# Mutating a minibinder against a MarR family regulator

Our target is a MarR family transcriptional regulator from Micrococcales: MNTNAAASSETPAPQGDVSTRGVRARAYFEALVRHETDVWNSVEKRMRGEGILSLARLEVLRIVDVAPTGARVQDVATGVGTSIAAASRLLDRLASDGLLERAPDPDDRRSVRSTLSPQGRDALALADERFGRALDEVLTEADDEAISKGLAALERLQASVETGR

Our starting minibinder, and first reference, is: SIEELFEEMAAIVLKEAKSPEEAEEMLFELMDKVLDEAEESGASSEEQDRIFMIPARIIRKAMAKWRAQN

A model of the two together, with the target as the first chain:
């Protein structure tokens, strides 16, 4: 199947075994994207509250938390999938709000590494707890078996993508 | 909405992209302009946070779609 046909969702009947698999793969991909977007937006609405990090801040603090020697701006930009400039802006705001501590990078004195302050760690823990509850609420109609099967299927497909590099 | 506007602008920009690196750079430049405008317009920290995350999700979707076509 020509990938140009995939650009027009108005097209077409499946074309044999190859076309049928291609149709299912495209449907799977589009459903995955829609599901992630819908869950994200629903969780964001449920995360509102005094003292609760926005999802943007939660994502960034998670990246900082798992960086063994602190996160550089490049680590954050890559982890979020955003520009260096955007990551730098949010990191500056987080530091200004007292959620990060910064130190010179021992391997590159012109760079800084950010770690969580005690306030940042507390804010992350609270937001993570709220995030978990929000996910439970958003997925309340899905039973545990559906979630488990979906996760197992996604992990298997992800392994295939990594193997086929 | 700002998401819908960004998606429309991204689709236009990607028609001119000739490589994945160029496409990503063009999308990041678009995002940086949107954030600049928000700051200049006095957008709250919460609104800037929302804008920050909208392009990242949309950039990932747009790049995946673009790669599938090439």
């Amino acid at each position: 199947m020509n990938t140009n046909a995939a650009a027009s969702s108005e097209t077409p009947a499946p074309q044999g075994d190859v076309s049928t698999r291609g149709v299912r793969a495209r449907a799977y991909f589009e459903a995955l994207v829609r599901h992630e977007t819908d869950v994200w937006n629903s969780v964001e609405k449920r995360m509102r509250g005094e003292g609760i990090l926005s999802l943007a801040r939660l994502e960034v603090l998670r990246i900082v938390d798992v960086a063994p020697t602190g996160a550089r701006v490049q680590d954050v930009a890559t982890g979020v999938g955003t520009s260096i400039a955007a990551a730098s802006r949010l990191l500056d705001r987080l530091a200004s709000d007292g959620l990060l501590e910064r130190a010179p990078d021992p391997d590159d004195r012109r760079s800084v590494r950010s770690t969580l302050s005690p306030q940042g760690r507390d804010a992350l823990a609270l937001a993570d707890e709220r995030f978990g509850r929000a996910l439970d609420e958003v997925l309340t109609e899905a039973d545990d078996e559906a979630i488990s099967k979906g996760l197992a299927a996604l992990e298997r497909l992800q392994a295939s993508v990594e193997t086929g590099r | 909405s700002i998401e819908e506007l960004f998606e429309e602008m991204a689709a236009i920009v990607l028609k001119e992209a000739k490589s994945p690196e160029e496409a990503e750079e063009m999308l990041f430049e678009l995002m940086d302009k949107v954030l600049d405008e928000a700051e200049e317009s006095g957008a709250s920290s919460e609104e800037q946070d929302r804008i920050f995350m909208i392009p990242a999700r949309i950039i990932r979707k747009a790049m995946a779609k673009w790669r599938a076509q090439n």

All structures and binding effects here are computed estimates, and none has been tested by experiment.

Round 1. If we edit the binder by Glu39Trp + Phe52Pro + Met53Pro + Arg60Glu, it is predicted to bind far less strongly. In the reference, Phe52 nestles among the target's Ala56, Val60, Val80, Thr82, Ala86 and Leu90, while Met53 lies against its Trp40. The variant has no reliable placement. Consecutive prolines probably disrupt helix 3 as well as removing that nonpolar surface, though the other mutations may contribute.

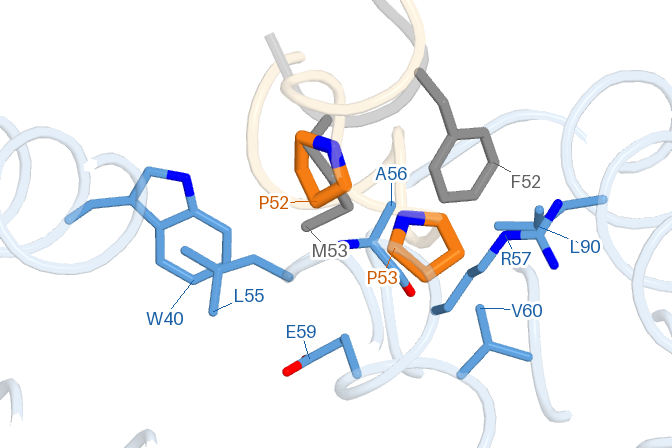
Phe52Pro + Met53Pro laid onto the reference pose near the target's Trp40, Ala56 and Val60, with old side chains gray, new ones orange and target residues blue. The close-ups each come from a single predicted structure, whose polar contacts are dashed; some don't hold up in repeat predictions, and the text doesn't count them.

Round 2. Arg50Lys + Arg57Tyr underperforms the reference in the prediction. Lysine keeps the charge of binder Arg50 but loses its salt bridge to the target's Glu44. Binder Arg57 rests on target Trp40, whereas the tyrosine only grazes Val33, Glu36 and Thr37. Binder Lys61 also loses its hydrogen bond to Thr37.

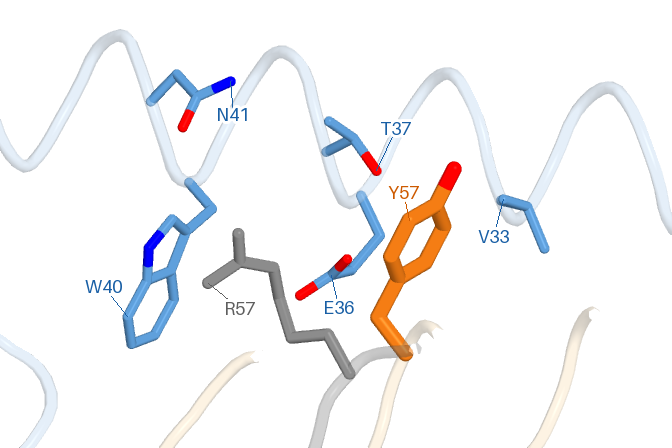
Arg57Tyr beside the target's Val33, Glu36, Thr37 and Trp40.

Round 3. Leu35Val + Ala56Glu reduces predicted affinity, and the pose becomes uncertain. Valine shortens a side chain that reaches the target's Ala86. Binder Ala56 sits just beside target Val80 and Gly81, where a glutamate would plausibly find no partner for its charge.

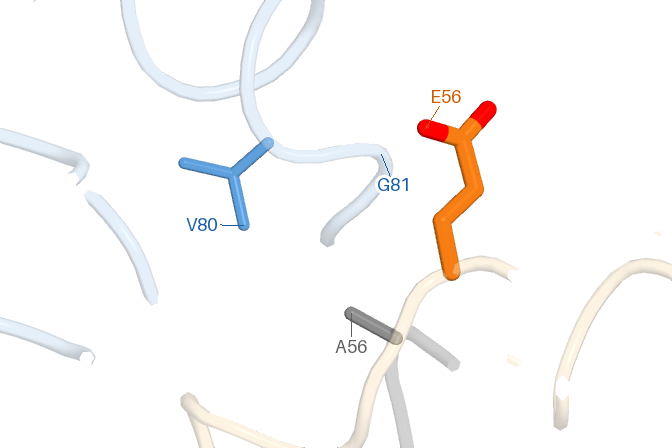
Ala56Glu laid onto the reference pose near the target's Val80 and Gly81.

Round 4. Phe28His + Ile54Met appears detrimental to modelled binding, with no dependable pose. Binder Ile54 has no lasting target contact, but Phe28 covers the target's Gly81, Thr82 and Ser83 loop. A smaller, more polar ring may cover that loop less well.

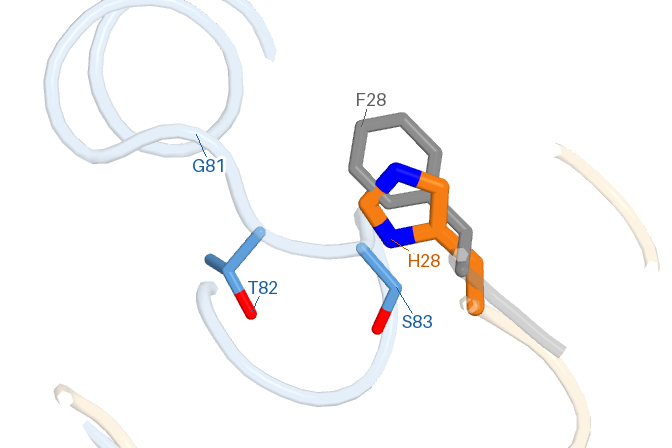
Phe28His at the target's Gly81, Thr82 and Ser83.

Round 5. Introduced together, Phe28Leu + Arg50Met + Arg60Phe + Lys61Arg are a predicted setback. Leucine reaches only Thr82 of that target loop. Met50 gives up the salt bridge to target Glu44, and Phe60 cannot replace arginine's hydrogen bond to the target's Val80 backbone. Arg61 preserves lysine's contacts with target Val33 and Thr37, so it seems the least likely cause.

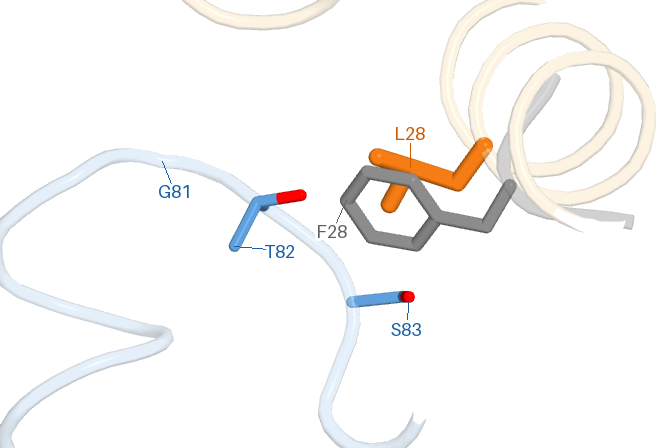
Phe28Leu at the target's Gly81, Thr82 and Ser83.

Round 6. With Phe28Leu + Asp32Glu + Leu35Phe + Arg60Met, we expect much weaker binding, and no convincing pose emerges. The set alters the ring over the target loop, the hydrogen bonds to target Ser83 and Val80, and the contact with target Ala86. We cannot apportion the damage.

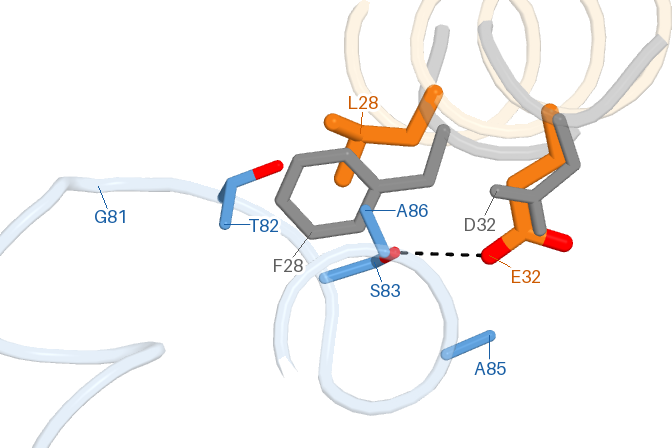
Asp32Glu + Phe28Leu near the target's Gly81, Thr82, Ser83 and Ala86.

Round 7. Leu5Glu + Ser45Asp roughly matches the reference in the model. Binder position 5 is away from the interface. Ser45 hydrogen-bonds to the target's Arg57, whereas aspartate forms salt bridges with its Arg57 and Arg93, although close to its like-charged Asp97. Binder Arg60 and Lys61 lose their hydrogen bonds, perhaps cancelling the gain, and we keep the starting design.

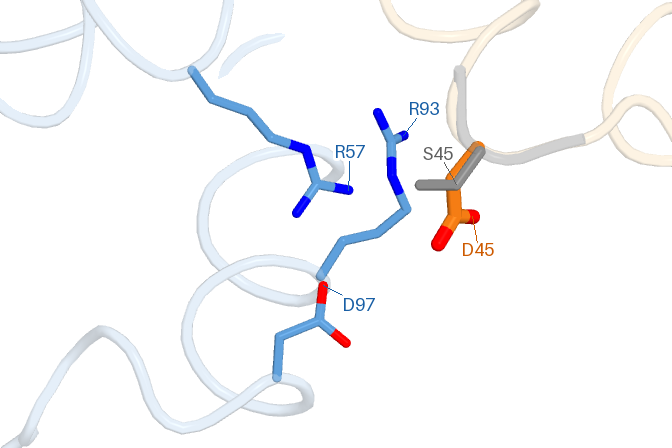
Ser45Asp among the target's Arg57, Arg93 and Asp97.

Round 8. Glu3Ser + Phe28Gln lowers computed affinity and leaves the placement unresolved. Binder Glu3 has no regular contact with the target, so suspicion falls on Phe28. Flexible, polar glutamine is probably a poor substitute for a flat ring against the target loop.

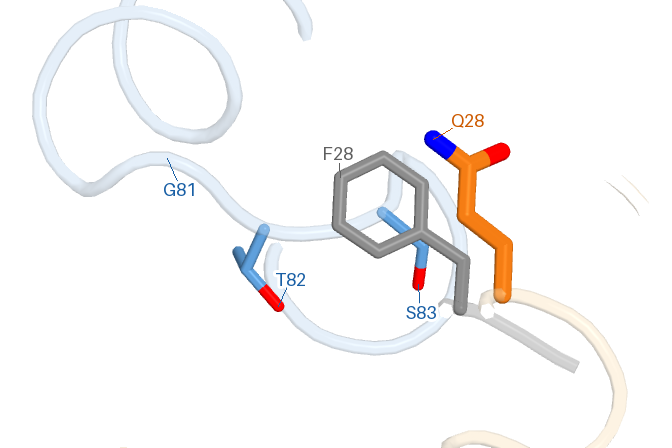
Phe28Gln at the target's Gly81, Thr82 and Ser83.

Round 9. Ser41Ala + Ser45Asp appears beneficial to predicted binding and becomes the reference. Asp45 again pairs with the target's Arg57 and Arg93, now adding a backbone hydrogen bond with Arg93. Binder Arg60 again loses its hydrogen bond, but Lys61 keeps its own. Ala41 makes no stable target contact and may simply favor the helix. Since round 7 also contains Asp45, the accompanying mutation seems to matter.

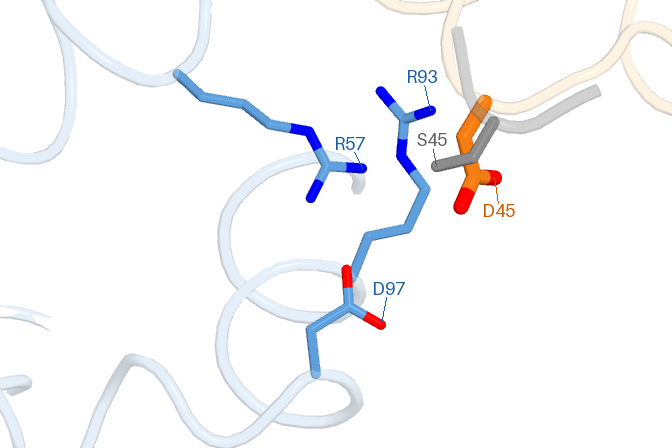
Ser45Asp with the target's Arg57, Arg93 and Asp97.

Round 10. Glu39Lys + Asp45Glu + Arg50Phe + Met53Leu is a large setback in the prediction, with no trustworthy pose. In the reference, Glu39 now forms a salt bridge to target Arg89, so lysine could turn attraction into repulsion. The set also lengthens the acid at binder position 45 and puts a branched side chain in place of Met53 against target Trp40. Any of these could contribute.

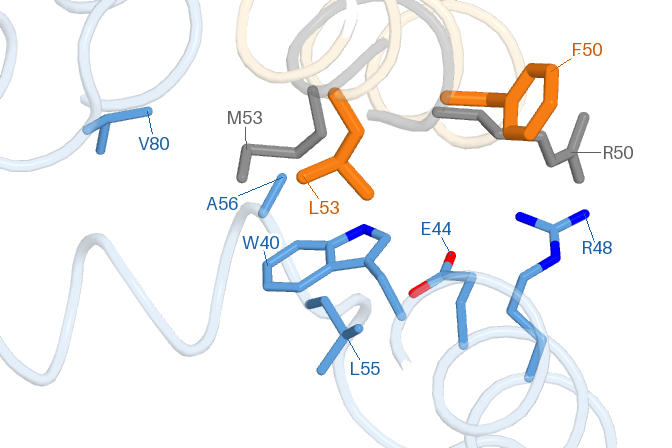
Met53Leu + Arg50Phe near the target's Trp40, Glu44, Arg48 and Ala56.

Round 11. If we introduce Asp32Glu + Asp36Glu, the binder is expected to bind far less strongly. Asp32 hydrogen-bonds to the target's Ser83, and Asp36 pairs with its Arg89. Each mutation keeps the charge and adds just one methylene, yet the model finds no reliable pose. We infer that reach matters at one or both positions.

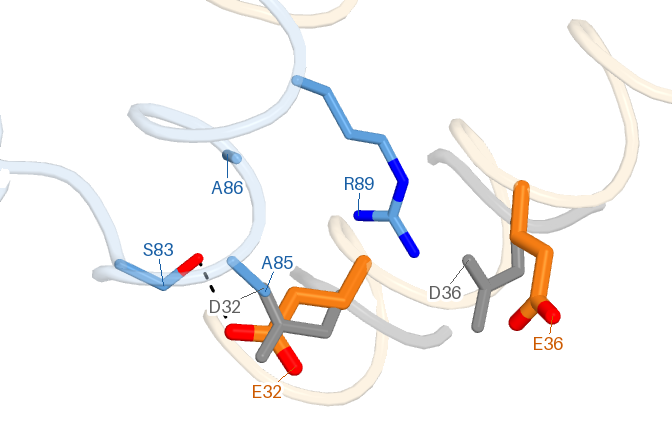
Asp32Glu + Asp36Glu near the target's Ser83, Ala86 and Arg89.

Round 12. Glu16Gln + Glu39Ile is computed to outperform the reference, and we carry both forward. Binder position 16 stays off the interface. Ile39 trades the salt bridge with target Arg89 for packing against it, a reminder that arginine offers a hydrocarbon stem as well as a charge. Binder Leu35 also reaches Arg89, while Phe52 and Pro55 gain contacts with target Thr82, suggesting a small adjustment of fit.

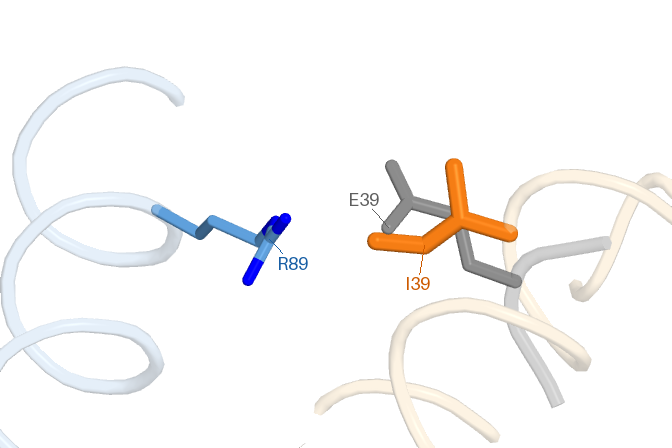
Glu39Ile beside the target's Arg89.

Round 13. Asp36Trp + Ala56Phe + Arg57Tyr + Gln69Glu reduces modelled affinity. The binder's Phe56 does lean on target Val80, and its Tyr57 on Thr37 and Trp40, while Glu69 only brushes target Arg26. But Trp36 abandons the salt bridge to target Arg89, and binder Phe52 loses its backbone hydrogen bond with Thr82. The added aromatic contacts apparently do not compensate.

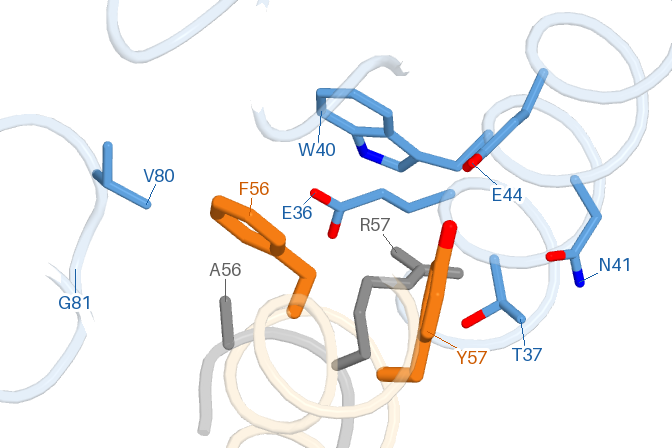
Arg57Tyr + Ala56Phe near the target's Thr37, Trp40, Val80 and Gly81.

Round 14. Leu35Thr + Ala38Gln + Arg50Tyr + Pro55Phe appears beneficial in the prediction and becomes the reference. Binder Arg50 by now hardly reaches target Glu44, whereas tyrosine settles against Trp40. Thr35 and Phe55 give up their predecessors' target contacts, Gln38 makes none, and Asp45 loses its salt bridge to target Arg57. The new aromatic packing could explain the gain, as could removing a proline from helix 3, but neither is tested alone.

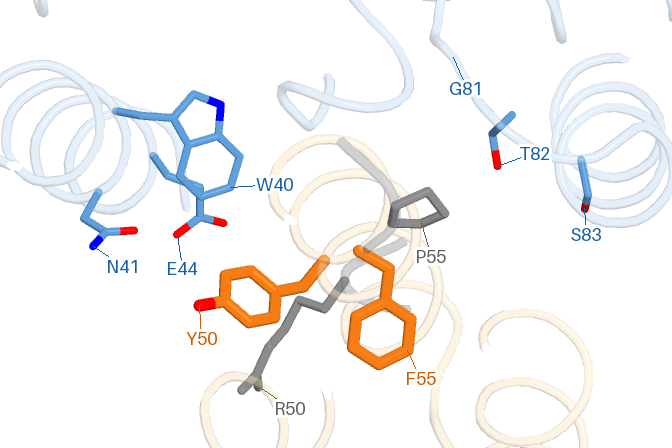
Arg50Tyr + Pro55Phe near the target's Trp40, Glu44 and Thr82.

Round 15. Introduced into this binder, Phe28Gln + Asp49Tyr + Ala56Leu + Lys61His is predicted to be a major setback, without a credible pose. Asp49 hydrogen-bonds to the target's Ser54 and forms salt bridges with its Arg57 and Arg93, a role that bulky, neutral tyrosine is unlikely to fill. The ring over the target loop and the lysine at target Thr37 disappear too.

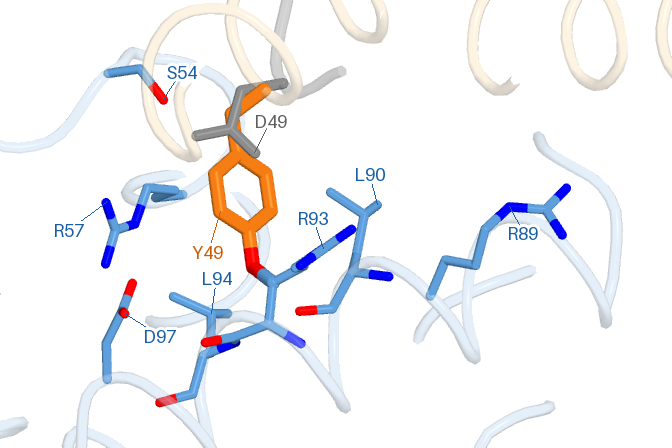
Asp49Tyr among the target's Ser54, Arg57, Leu90 and Arg93.

Round 16. If we make Leu14Ile + Ala23Leu + Ile39Leu + Phe55His, the binder is expected to bind less strongly. Leu39 still lies against target Arg89, and the other mutated positions stay out of steady contact. Binder Arg57 and Arg60 even gain polar contacts with target Thr37 and Glu59, respectively. The contacts do not explain this decline.

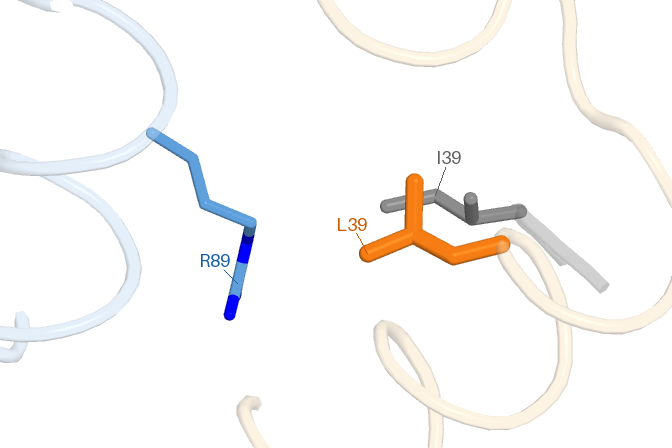
Ile39Leu beside the target's Arg89.

Round 17. Asp49Tyr + Lys61Val falls far below the reference in the prediction, and its pose is undetermined. We again remove the carboxylate between the target's Arg57 and Arg93, and valine cannot make lysine's hydrogen bond to target Thr37. As in round 15, both binder positions change together, so we cannot separate their roles.

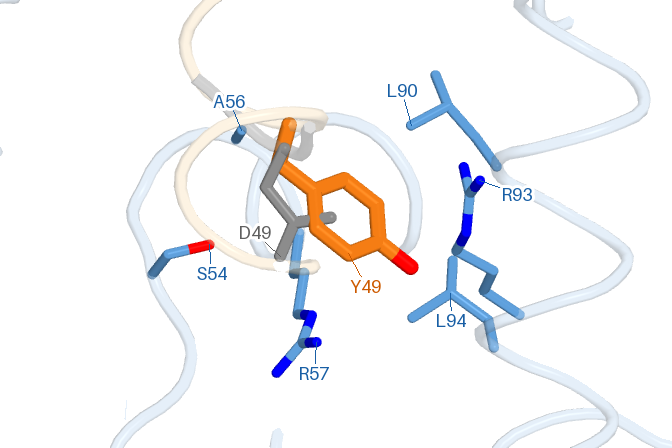
Asp49Tyr near the target's Ser54, Arg57 and Arg93.

The best design overall comes from round 14 and carries Glu16Gln + Leu35Thr + Ala38Gln + Glu39Ile + Ser41Ala + Ser45Asp + Arg50Tyr + Pro55Phe. It is predicted to bind far better than the start, with a confidently modelled interface.

Its sequence is: SIEELFEEMAAIVLKQAKSPEEAEEMLFELMDKVTDEQIEAGASDEEQDYIFMIFARIIRKAMAKWRAQN

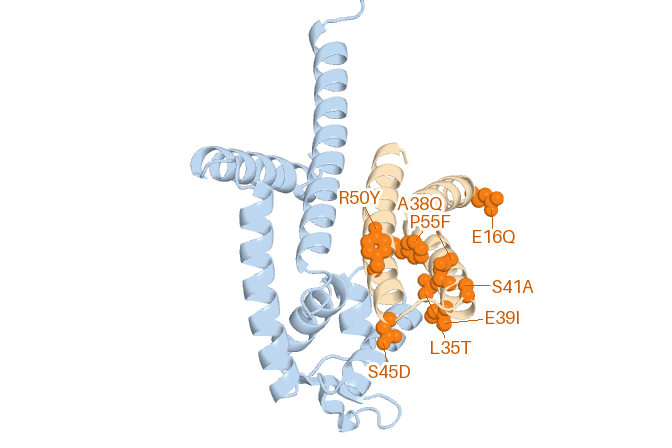
The whole final complex, with the target pale blue, the binder pale orange and side chains that differ from the start as orange spheres.

So what does this target want? The predictions favor a nonpolar center, with binder Phe52 in the patch around the target's Val60, Val80 and Leu90, and Phe28 and Met31 against the loop bearing its Thr82 and Ser83. Around the target's Trp40, they favor the binder's Tyr50, Met53 and Arg57, the last also pairing with target Glu36.

On the polar side, they favor short acids: binder Asp49 between the target's Arg57 and Arg93, Asp45 by Arg93, Asp32 at Ser83, and Asp36 at Arg89, where Ile39 adds packing. Long hydrogen-bond donors suit binder positions 60 and 61, reaching the target's Val80 backbone and Thr37.

Because mutations come in sets, the cautions are inferences. The predictions disfavor prolines at binder positions 52 and 53, smaller or more polar replacements for Phe28, tyrosine at 49 or 57, and enlarging Ala56. They also disfavor lengthening Asp32 and Asp36 together, even with their charges preserved.